Designing a minibinder against a Paramecium Tim10/DDP family protein

The target was a Tim10/DDP family zinc finger protein from Paramecium, and the sequence used may be a single domain of it. The site was a long, mostly helical surface with hydrophobic patches set among charged side chains.

Target sequence: MQNNNNNNLNFEFSKDTNNLNKKLQGFYRQKDQKFDHFFDELTTEYKLFKKLTHECQMGCFGTTDFNRKQSDACARQCLDPYLYIRKSIGDKIGQCDHQFQQQESKCMSSTDMDQCYSNLISQLGVCLQQHTQFAKDQYKSVLQHFLKK

Starting binder, 66 residues: DAEEFLRALRRAVYRGEVDEDELLELLSEQIRSTKDPKEREIWLDALNIVFLAEDDDDVPFFFFFR

Structure prediction before any mutation:
């Protein structure tokens, strides 16, 4: 059980809030671009995995013995490997996001906020890239489970 | 066409603006009856938006069907 006594309940703006908000939006867009790049590097694996998931689901709708609820349950089970991959990869890249968040408060009090955030965003990119091969390996491992070869 | 449809659907499902049971029945009929493989993929993507909306409380970073 967590009972956080944190600052977001008594949120105070000690800086020019309009200028600060525009800077933060820019930094968070750059942060999102690092995650977009990470997922872009997994496009080949993701597309194959999505195709196999859809093929599994089509099998659930090809029988006249299933009513709609049975087809849905069958098709939902085809997502179990995706949920595993999402959890596995998500835990790794969530560690990268956590490291970013832990250091972000130092940037809010830094004399050079732009350089501080630039460094954190660069460190985030390095952290994500260190997990790219793990993510590809997770897709390959689960794909072997889909395929009987 | 397809991406705009799927984004609008995701927003509607997330906001609770659709009856999910009626939507799932409609999607099941489309998946069974559609002969165009590319259109069927769109219907399967829509189906999974509904499935994952029911289970997506804890995964903030990526969406399988971007």
């Amino acid at each position: 059980m967590q009972n956080n006594n944190n600052n977001n309940l008594n949120f105070e703006f000690s800086k020019d809030t309009n200028n600060l908000n525009k800077k933060l939006q820019g930094f968070y867009r750059q942060k999102d671009q690092k995650f977009d790049h990470f997922f872009d590097e997994l496009t080949t694996e993701y597309k194959l995995f999505k195709k196999l998931t859809h093929e599994c689901q089509m099998g659930c709708f090809g029988t006249t013995d299933f009513n709609r609820k049975q087809s849905d349950a069958c098709a939902r089970q085809c997502l179990d490997p995706y949920l595993y991959i999402r959890k596995s990869i998500g835990d790794k890249i969530g560690q990268c996001d956590h490291q970013f968040q832990q250091q972000e408060s130092k940037c809010m009090s830094s004399t050079d906020m732009d350089q501080c955030y630039s460094n954190l965003i660069s460190q985030l990119g390095v952290c994500l890239q260190q997990h790219t091969q793990f993510a590809k390996d997770q897709y390959k491992s689960v794909l072997q489970h889909f395929l009987k070869k | 066409d397809a991406e705009e449809f799927l984004r609008a659907l995701r927003r509607a499902v997330y906001r609770g603006e659709v009856d999910e049971d009626e939507l799932l029945e409609l999607l099941s009929e489309q998946i069974r009856s559609t002969k165009d493989p590319k259109e069927r993929e769109i219907w399967l993507d829509a189906l999974n938006i509904v499935f994952l909306a029911e289970d997506d409380d804890d995964v903030p970073f990526f969406f399988f069907f971007r």

In the starting model, binder helix 2 met target M58, F61 and R68 at one end of the site. Helix 3 ran past target H54, Q57, R76 and L79, and the binder's phenylalanine-rich C-terminal tail reached target F35, F39 and Y46. Both chains had a phenylalanine at position 61. All structures and binding effects described here were computed rather than measured.

1. The variant with I31K and F61V was evaluated, and the predicted verdict was a large loss. In helix 2, I31 had packed against target M58 and F61, whereas lysine kept only F61. In the tail, valine lost the contact with target F35 and found no steady replacement, and the binder shifted on the target. Both substitutions removed hydrophobic contact, so either could have been responsible.

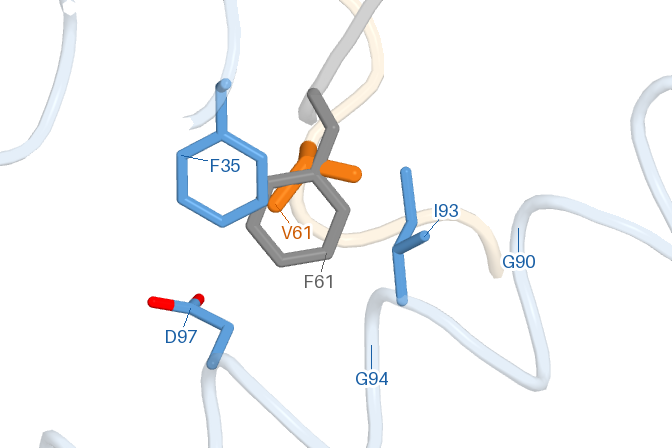
Binder F61V near target F35, I93 and D97, with the old side chain in gray, the new one in orange and target residues in blue. In every panel, a dashed line is a polar contact in that particular model; a bond that most other predictions lack is treated as absent in the text.

2. N48Y, F63W and F64Y, when placed in the starting design, made predicted binding far worse. N48 in helix 3 had hydrogen-bonded to target Q57 and packed against L79. In the tail, F64 had lain against target Y46, K50, T53 and Y82, while F63 only grazed Y82. The variant could not be placed reliably on the target, so crowding by the larger side chains was only a possible explanation.

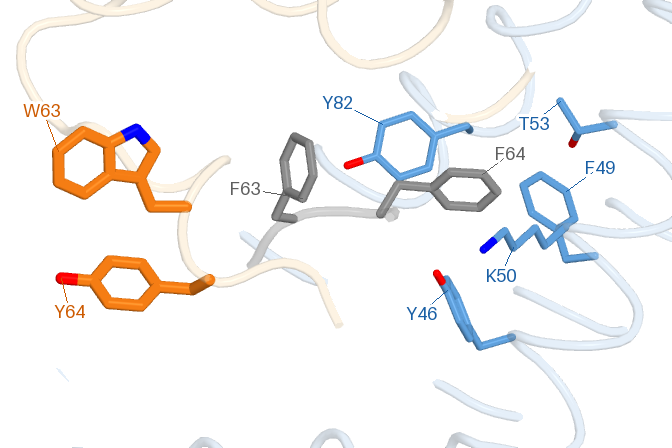
Binder F64Y and F63W, laid onto the earlier design's pose, near target Y46, K50 and Y82.

3. Against the target, the E25D and L52F variant was predicted to perform on par with the starting design, which was kept. The shorter acid in helix 2 held the salt bridge to target R68 but no longer packed against it. Phenylalanine in helix 3 covered target L79 and Y82 as leucine had. Each substitution apparently preserved its position's main role.

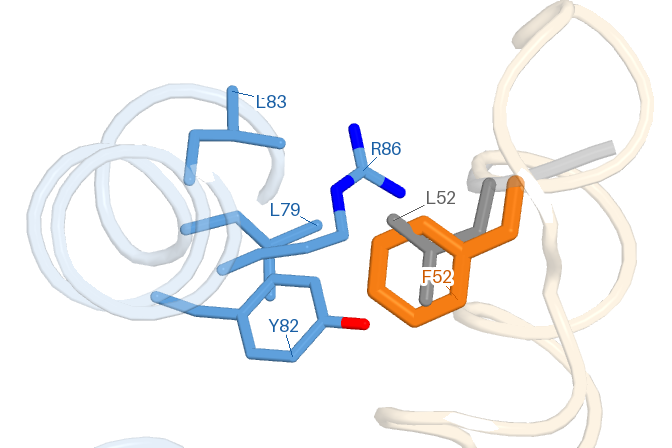
Binder L52F beside target L79, Y82, L83 and R86.

4. For E41T with F62W, the computed binding call was about unchanged, and neither was adopted. Position 41 in helix 3 only brushed target H54 with either side chain. In the tail, F62 had contacted target F39 and R86, while tryptophan contacted F35 and F39. Binder D57 gained a salt bridge to target R86, so the changes may have balanced out.

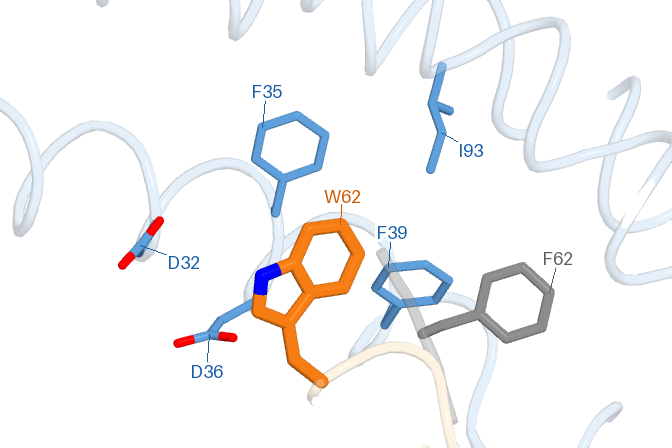
Binder F62W near target F35, F39 and I93, with the old binder laid onto the new pose.

5. What L44M and F61W did to predicted binding was leave it about as it was. Methionine in helix 3 kept leucine's packing against target H54 and M58. Tryptophan retained target F35, reached K31 and D32, and hydrogen-bonded to D97. Elsewhere, binder I31 and F64 lost some contacts, which may have offset the gains. The starting design stayed in place.

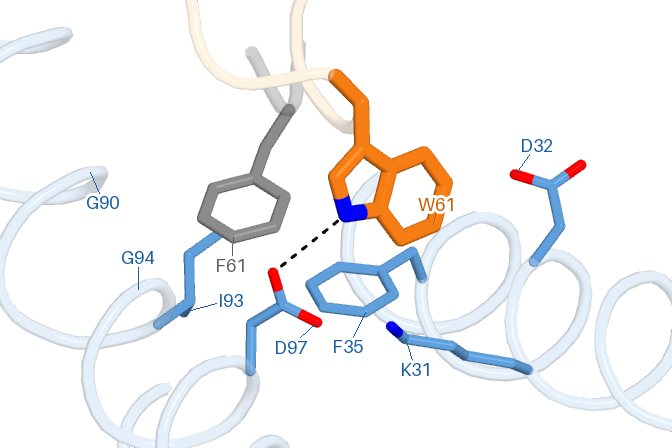
Binder F61W among target K31, D32, F35 and D97.

6. E41Y and L52F on the binder sent predicted binding down relative to the starting design. Tyrosine packed against target H54, which glutamate had scarcely reached, and F52 added target L83 and R86 to L79 and Y82. Binder R32, however, lost its hydrogen bond to the backbone of target F61. The extra packing brought no net benefit, perhaps because the bulkier helix 3 disturbed the seating of helix 2.

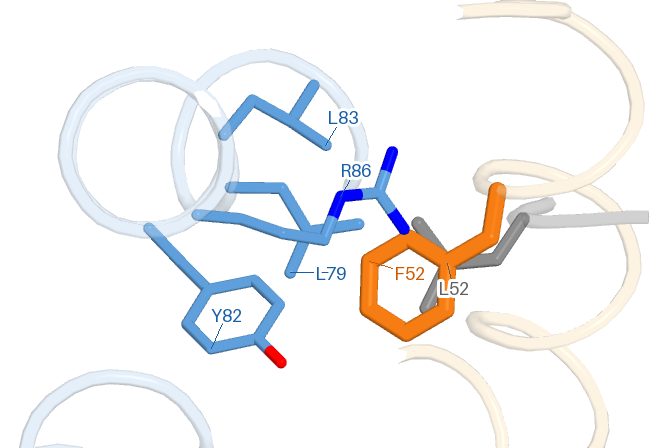
Binder L52F with target L79, Y82, L83 and R86 around it.

7. D55E, F64D and R66Q were evaluated together, and the predicted verdict was a gain. D55 in helix 3 had only skimmed target R86, but the longer glutamate formed a salt bridge with R76 and packed against L83. D64 gave up the ring's packing, kept a backbone hydrogen bond to target Y46, hydrogen-bonded to Y82 and paired with R86. Q66 lost arginine's salt bridge to target D36. Matching acids to the target's arginines plausibly helped, although no substitution was isolated. All three were carried forward.

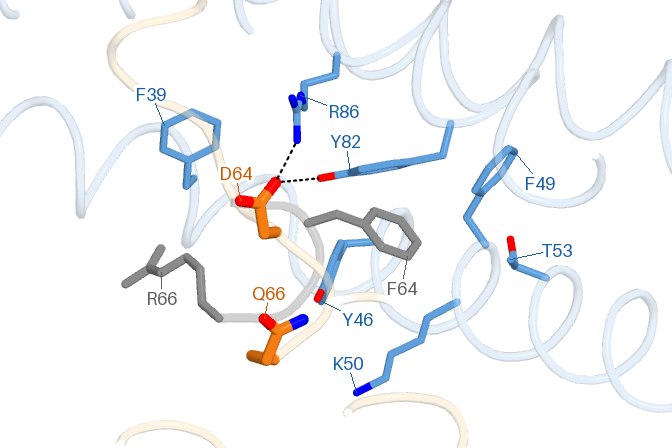
Binder F64D and R66Q near target Y46, K50, Y82 and R86.

8. F63Y and F65R, when placed in the best design so far, shifted predicted binding favorably. Position 63 lost its packing against target F39 and had no steady partner as tyrosine. Position 65 left target Y46, and the arginine formed salt bridges with D32 and D36 while lying against F35 and F39. A long aliphatic stem with a positive tip seemed well suited to aromatic rings bordered by acids, though the substitutions were not tested separately. Binder D56 also gained a salt bridge to target R86, and binder Q66 a hydrogen bond to the backbone of target F39. Both substitutions were carried forward.

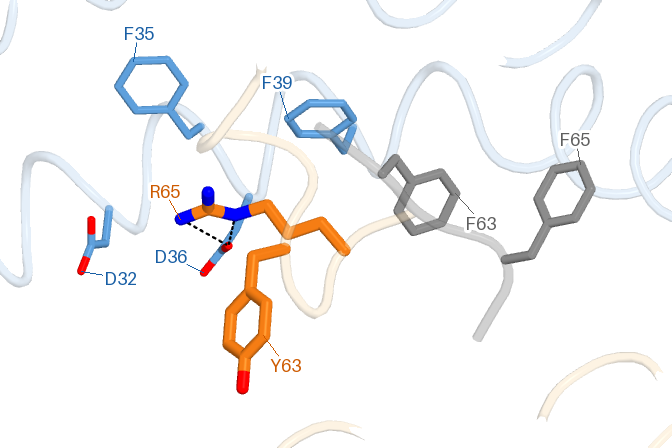
Binder F65R and F63Y near target D32, F35, D36 and F39, with the old binder laid onto the new pose.

9. The E41Q and F61M variant was predicted to perform on par with the best design so far and was not adopted. Glutamine made closer contact with target H54. Binder F61 had by now been touching target F35, F39, I93, G94 and D97, and methionine covered F35, G90 and I93. A flexible hydrophobic side chain could apparently stand in for the ring.

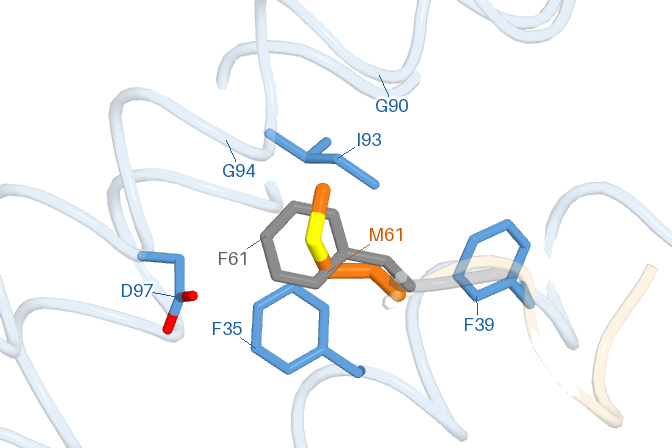
Binder F61M facing target F35, F39, G90 and I93.

10. For L24I, I31H and E55Q, the computed call was much weaker binding than in the best design so far. Position 24 in helix 2 stayed peripheral, and H31 still rested on target F61. Uncharged Q55 kept target L83 but lost the salt bridge to R76, which binder E54 took over. Binder R32 lost its hydrogen bonds to the backbone of target F61, T63 and F66, suggesting that helix 2 had been unsettled.

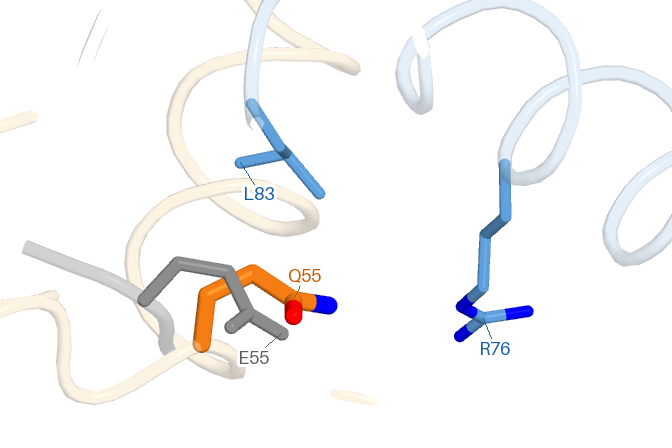
Binder E55Q beside target R76 and L83.

11. What E41R, F61Y and R65Q did to modelled binding was weaken it. R41 gained packing against target H54. Y61 hydrogen-bonded to target D32 and kept F35, but left F39, I93, G94 and D97. Q65 lay against target F39 and Y46 without arginine's salt bridges to D32 and D36. Lost charge pairing and reduced hydrophobic coverage were both plausible causes.

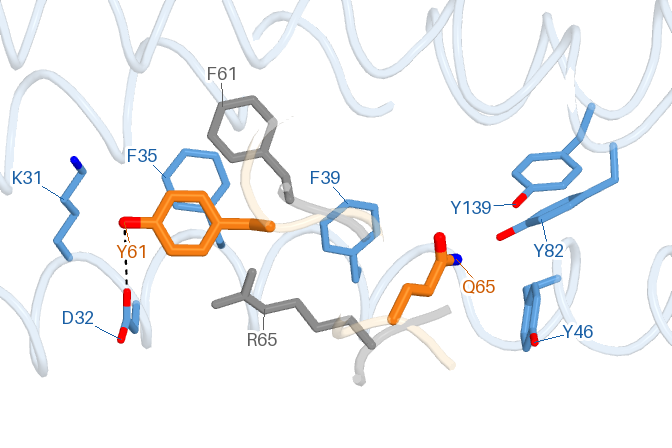
Binder F61Y and R65Q near target D32, F35, F39 and Y46.

12. L52P and F61M on the binder sent predicted binding sharply down. L52 had packed against target L79, Y82 and R86, whereas proline merely grazed R76. M61 made no steady contact, the binder shifted, and its R32 lost hold of the target backbone. Since F61M had been tolerated in variant 9, the likelier cause was proline, which lacks the backbone NH needed for helical hydrogen bonding.

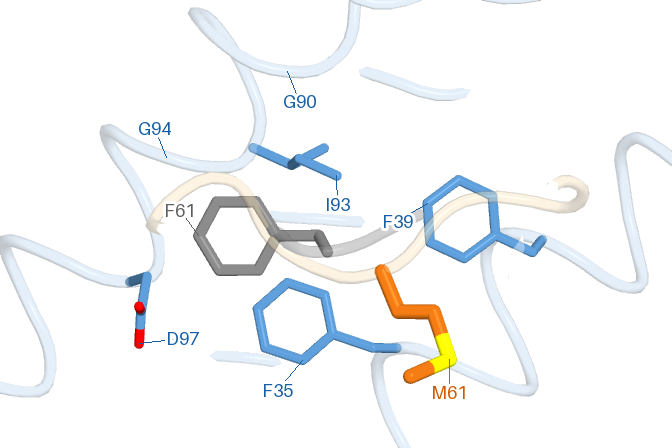
Binder F61M near target F35, F39, I93 and G94.

13. E41Q with Q66M was evaluated, and the predicted verdict was a loss. Position 41 remained at the fringe of target H54. Q66 had hydrogen-bonded to target Y139 and the F39 backbone, and through its own backbone to Y46 and Y82. Methionine only packed against Y46 and Y82. With E41Q tolerated in variant 9, the missing polar contacts at the binder's terminus were the more likely explanation.

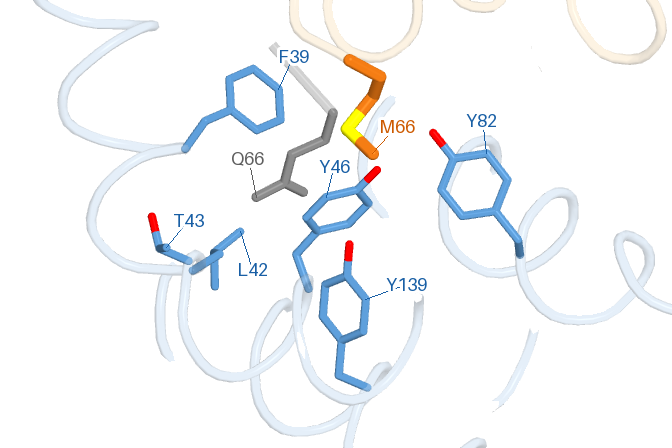
Binder Q66M among target F39, Y46, Y82 and Y139.

14. D21E and D45N, when placed in the best design so far, shifted predicted binding very unfavorably. D21 in helix 2 had hardly reached target R68, whereas D45 in helix 3 had formed a salt bridge with target K50 and a hydrogen bond with H54. No dependable binding geometry emerged, so new contacts could not be read. The old ones suggested that removing the charge at position 45 was the costlier change.

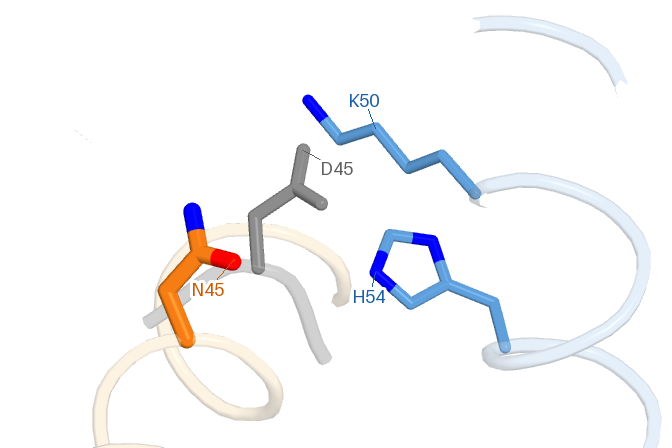
Binder D45N with target K50 and H54.

15. Against the target, the L44I and E55L variant was predicted to perform worse than the best design so far. I44 kept target H54 and M58 and added Q57. L55 kept target L83 but lost the salt bridge to R76, which passed to binder E54. These contacts did not clearly explain the loss, although a β-branched side chain may have fitted position 44 less well.

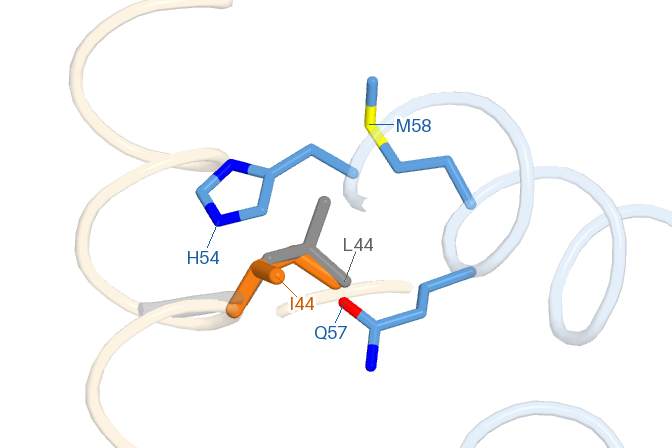
Binder L44I against target H54, Q57 and M58.

16. For L44T with L47Y, the computed binding call was greatly weakened. T44, like isoleucine, added target Q57 to H54 and M58. Y47 in helix 3 kept leucine's contact with target F61 and gained a hydrogen bond to D72, but binder R32 lost its bonds to the backbone of target F61, T63 and F66. Branching at position 44 or added bulk at 47 may have disturbed this end of the interface.

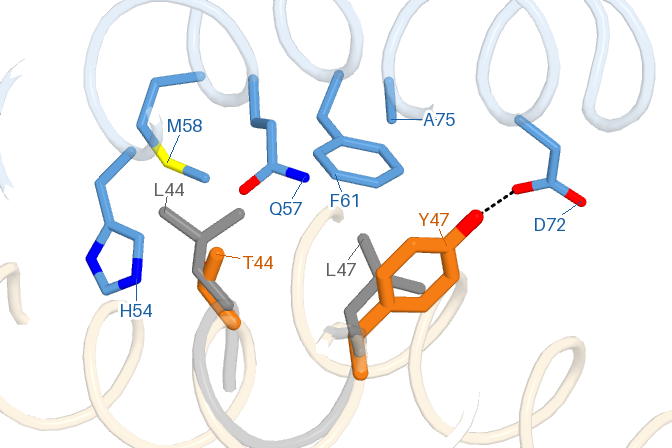
Binder L44T and L47Y near target H54, M58, F61 and D72.

17. What L47R, L52E and E55I did to predicted binding was weaken it severely. R47 stayed on target F61 and paired with D72, while E52 paired with target R86 but gave up L79 and Y82. I55 kept target L83 without the R76 salt bridge, and binder R32 again lost its bonds to the target backbone. The new salt bridges apparently could not make up for these losses.

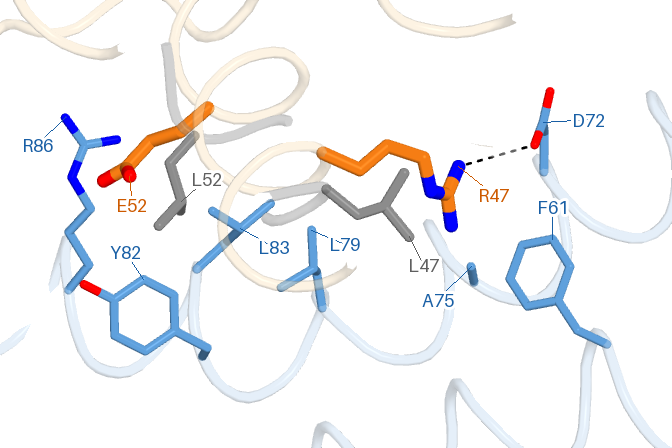
Binder L52E and L47R near target F61, D72, L79, Y82 and R86.

18. F51Y and E55L on the binder left predicted binding flat, and neither was adopted. Y51 in helix 3 kept the ring's packing against target D72, A75, R76 and L79 and added a hydrogen bond to D72. L55 held target L83 while binder E54 took over the salt bridge to R76. An acid at position 55 therefore seemed dispensable, at least alongside Y51.

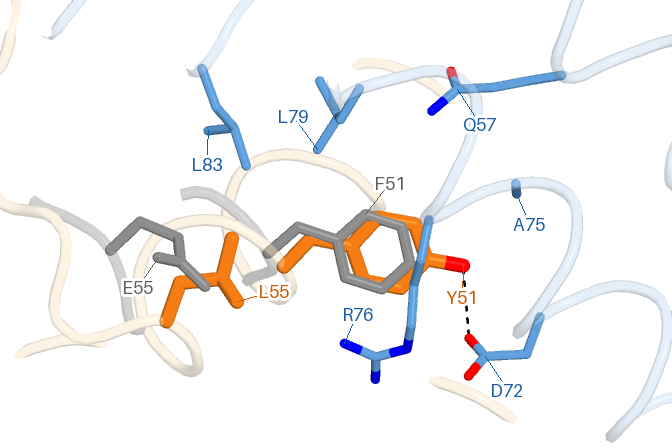
Binder F51Y and E55L beside target D72, R76, L79 and L83.

The best design overall was variant 8, which carried D55E, F63Y, F64D, F65R and R66Q. It was predicted to bind better than the starting design, with a confidently modelled interface.

Final sequence: DAEEFLRALRRAVYRGEVDEDELLELLSEQIRSTKDPKEREIWLDALNIVFLAEEDDDVPFFYDRQ

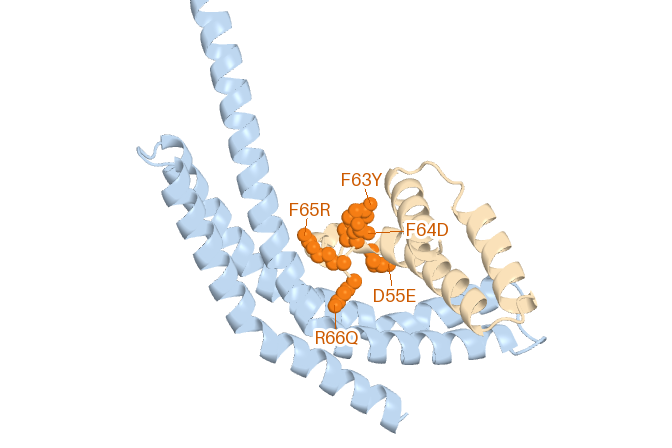
The whole final complex, with the target in pale blue, the binder in pale orange and side chains that differ from the start as orange spheres.

The predictions favored a hydrophobic face on binder helix 3: leucine or methionine at 44 against target H54 and M58, leucine at 47 against target F61, an aromatic ring at 51 over target A75 and L79, and leucine at 52 against target L79 and Y82. Around it, the best design kept binder I31 on target F61, D45 paired with target K50, N48 bonded to target Q57, and R32 on the target backbone at F61, T63 and F66. Wherever R32 lost that whole set of bonds, predicted binding fell steeply.

Toward the tail, the predictions favored mixed chemistry: acids near target R76 and R86, large hydrophobic side chains at binder 61 and 62, arginine at 65 for target D32 and D36, and a hydrogen-bonding glutamine at 66. They disfavored variants with proline in helix 3, β-branching at 44, a neutral residue at 45, polar or charged replacements at 31, 47 or 52, or tyrosine at 48. Because substitutions were always made in combination, these preferences for individual positions remained inferences.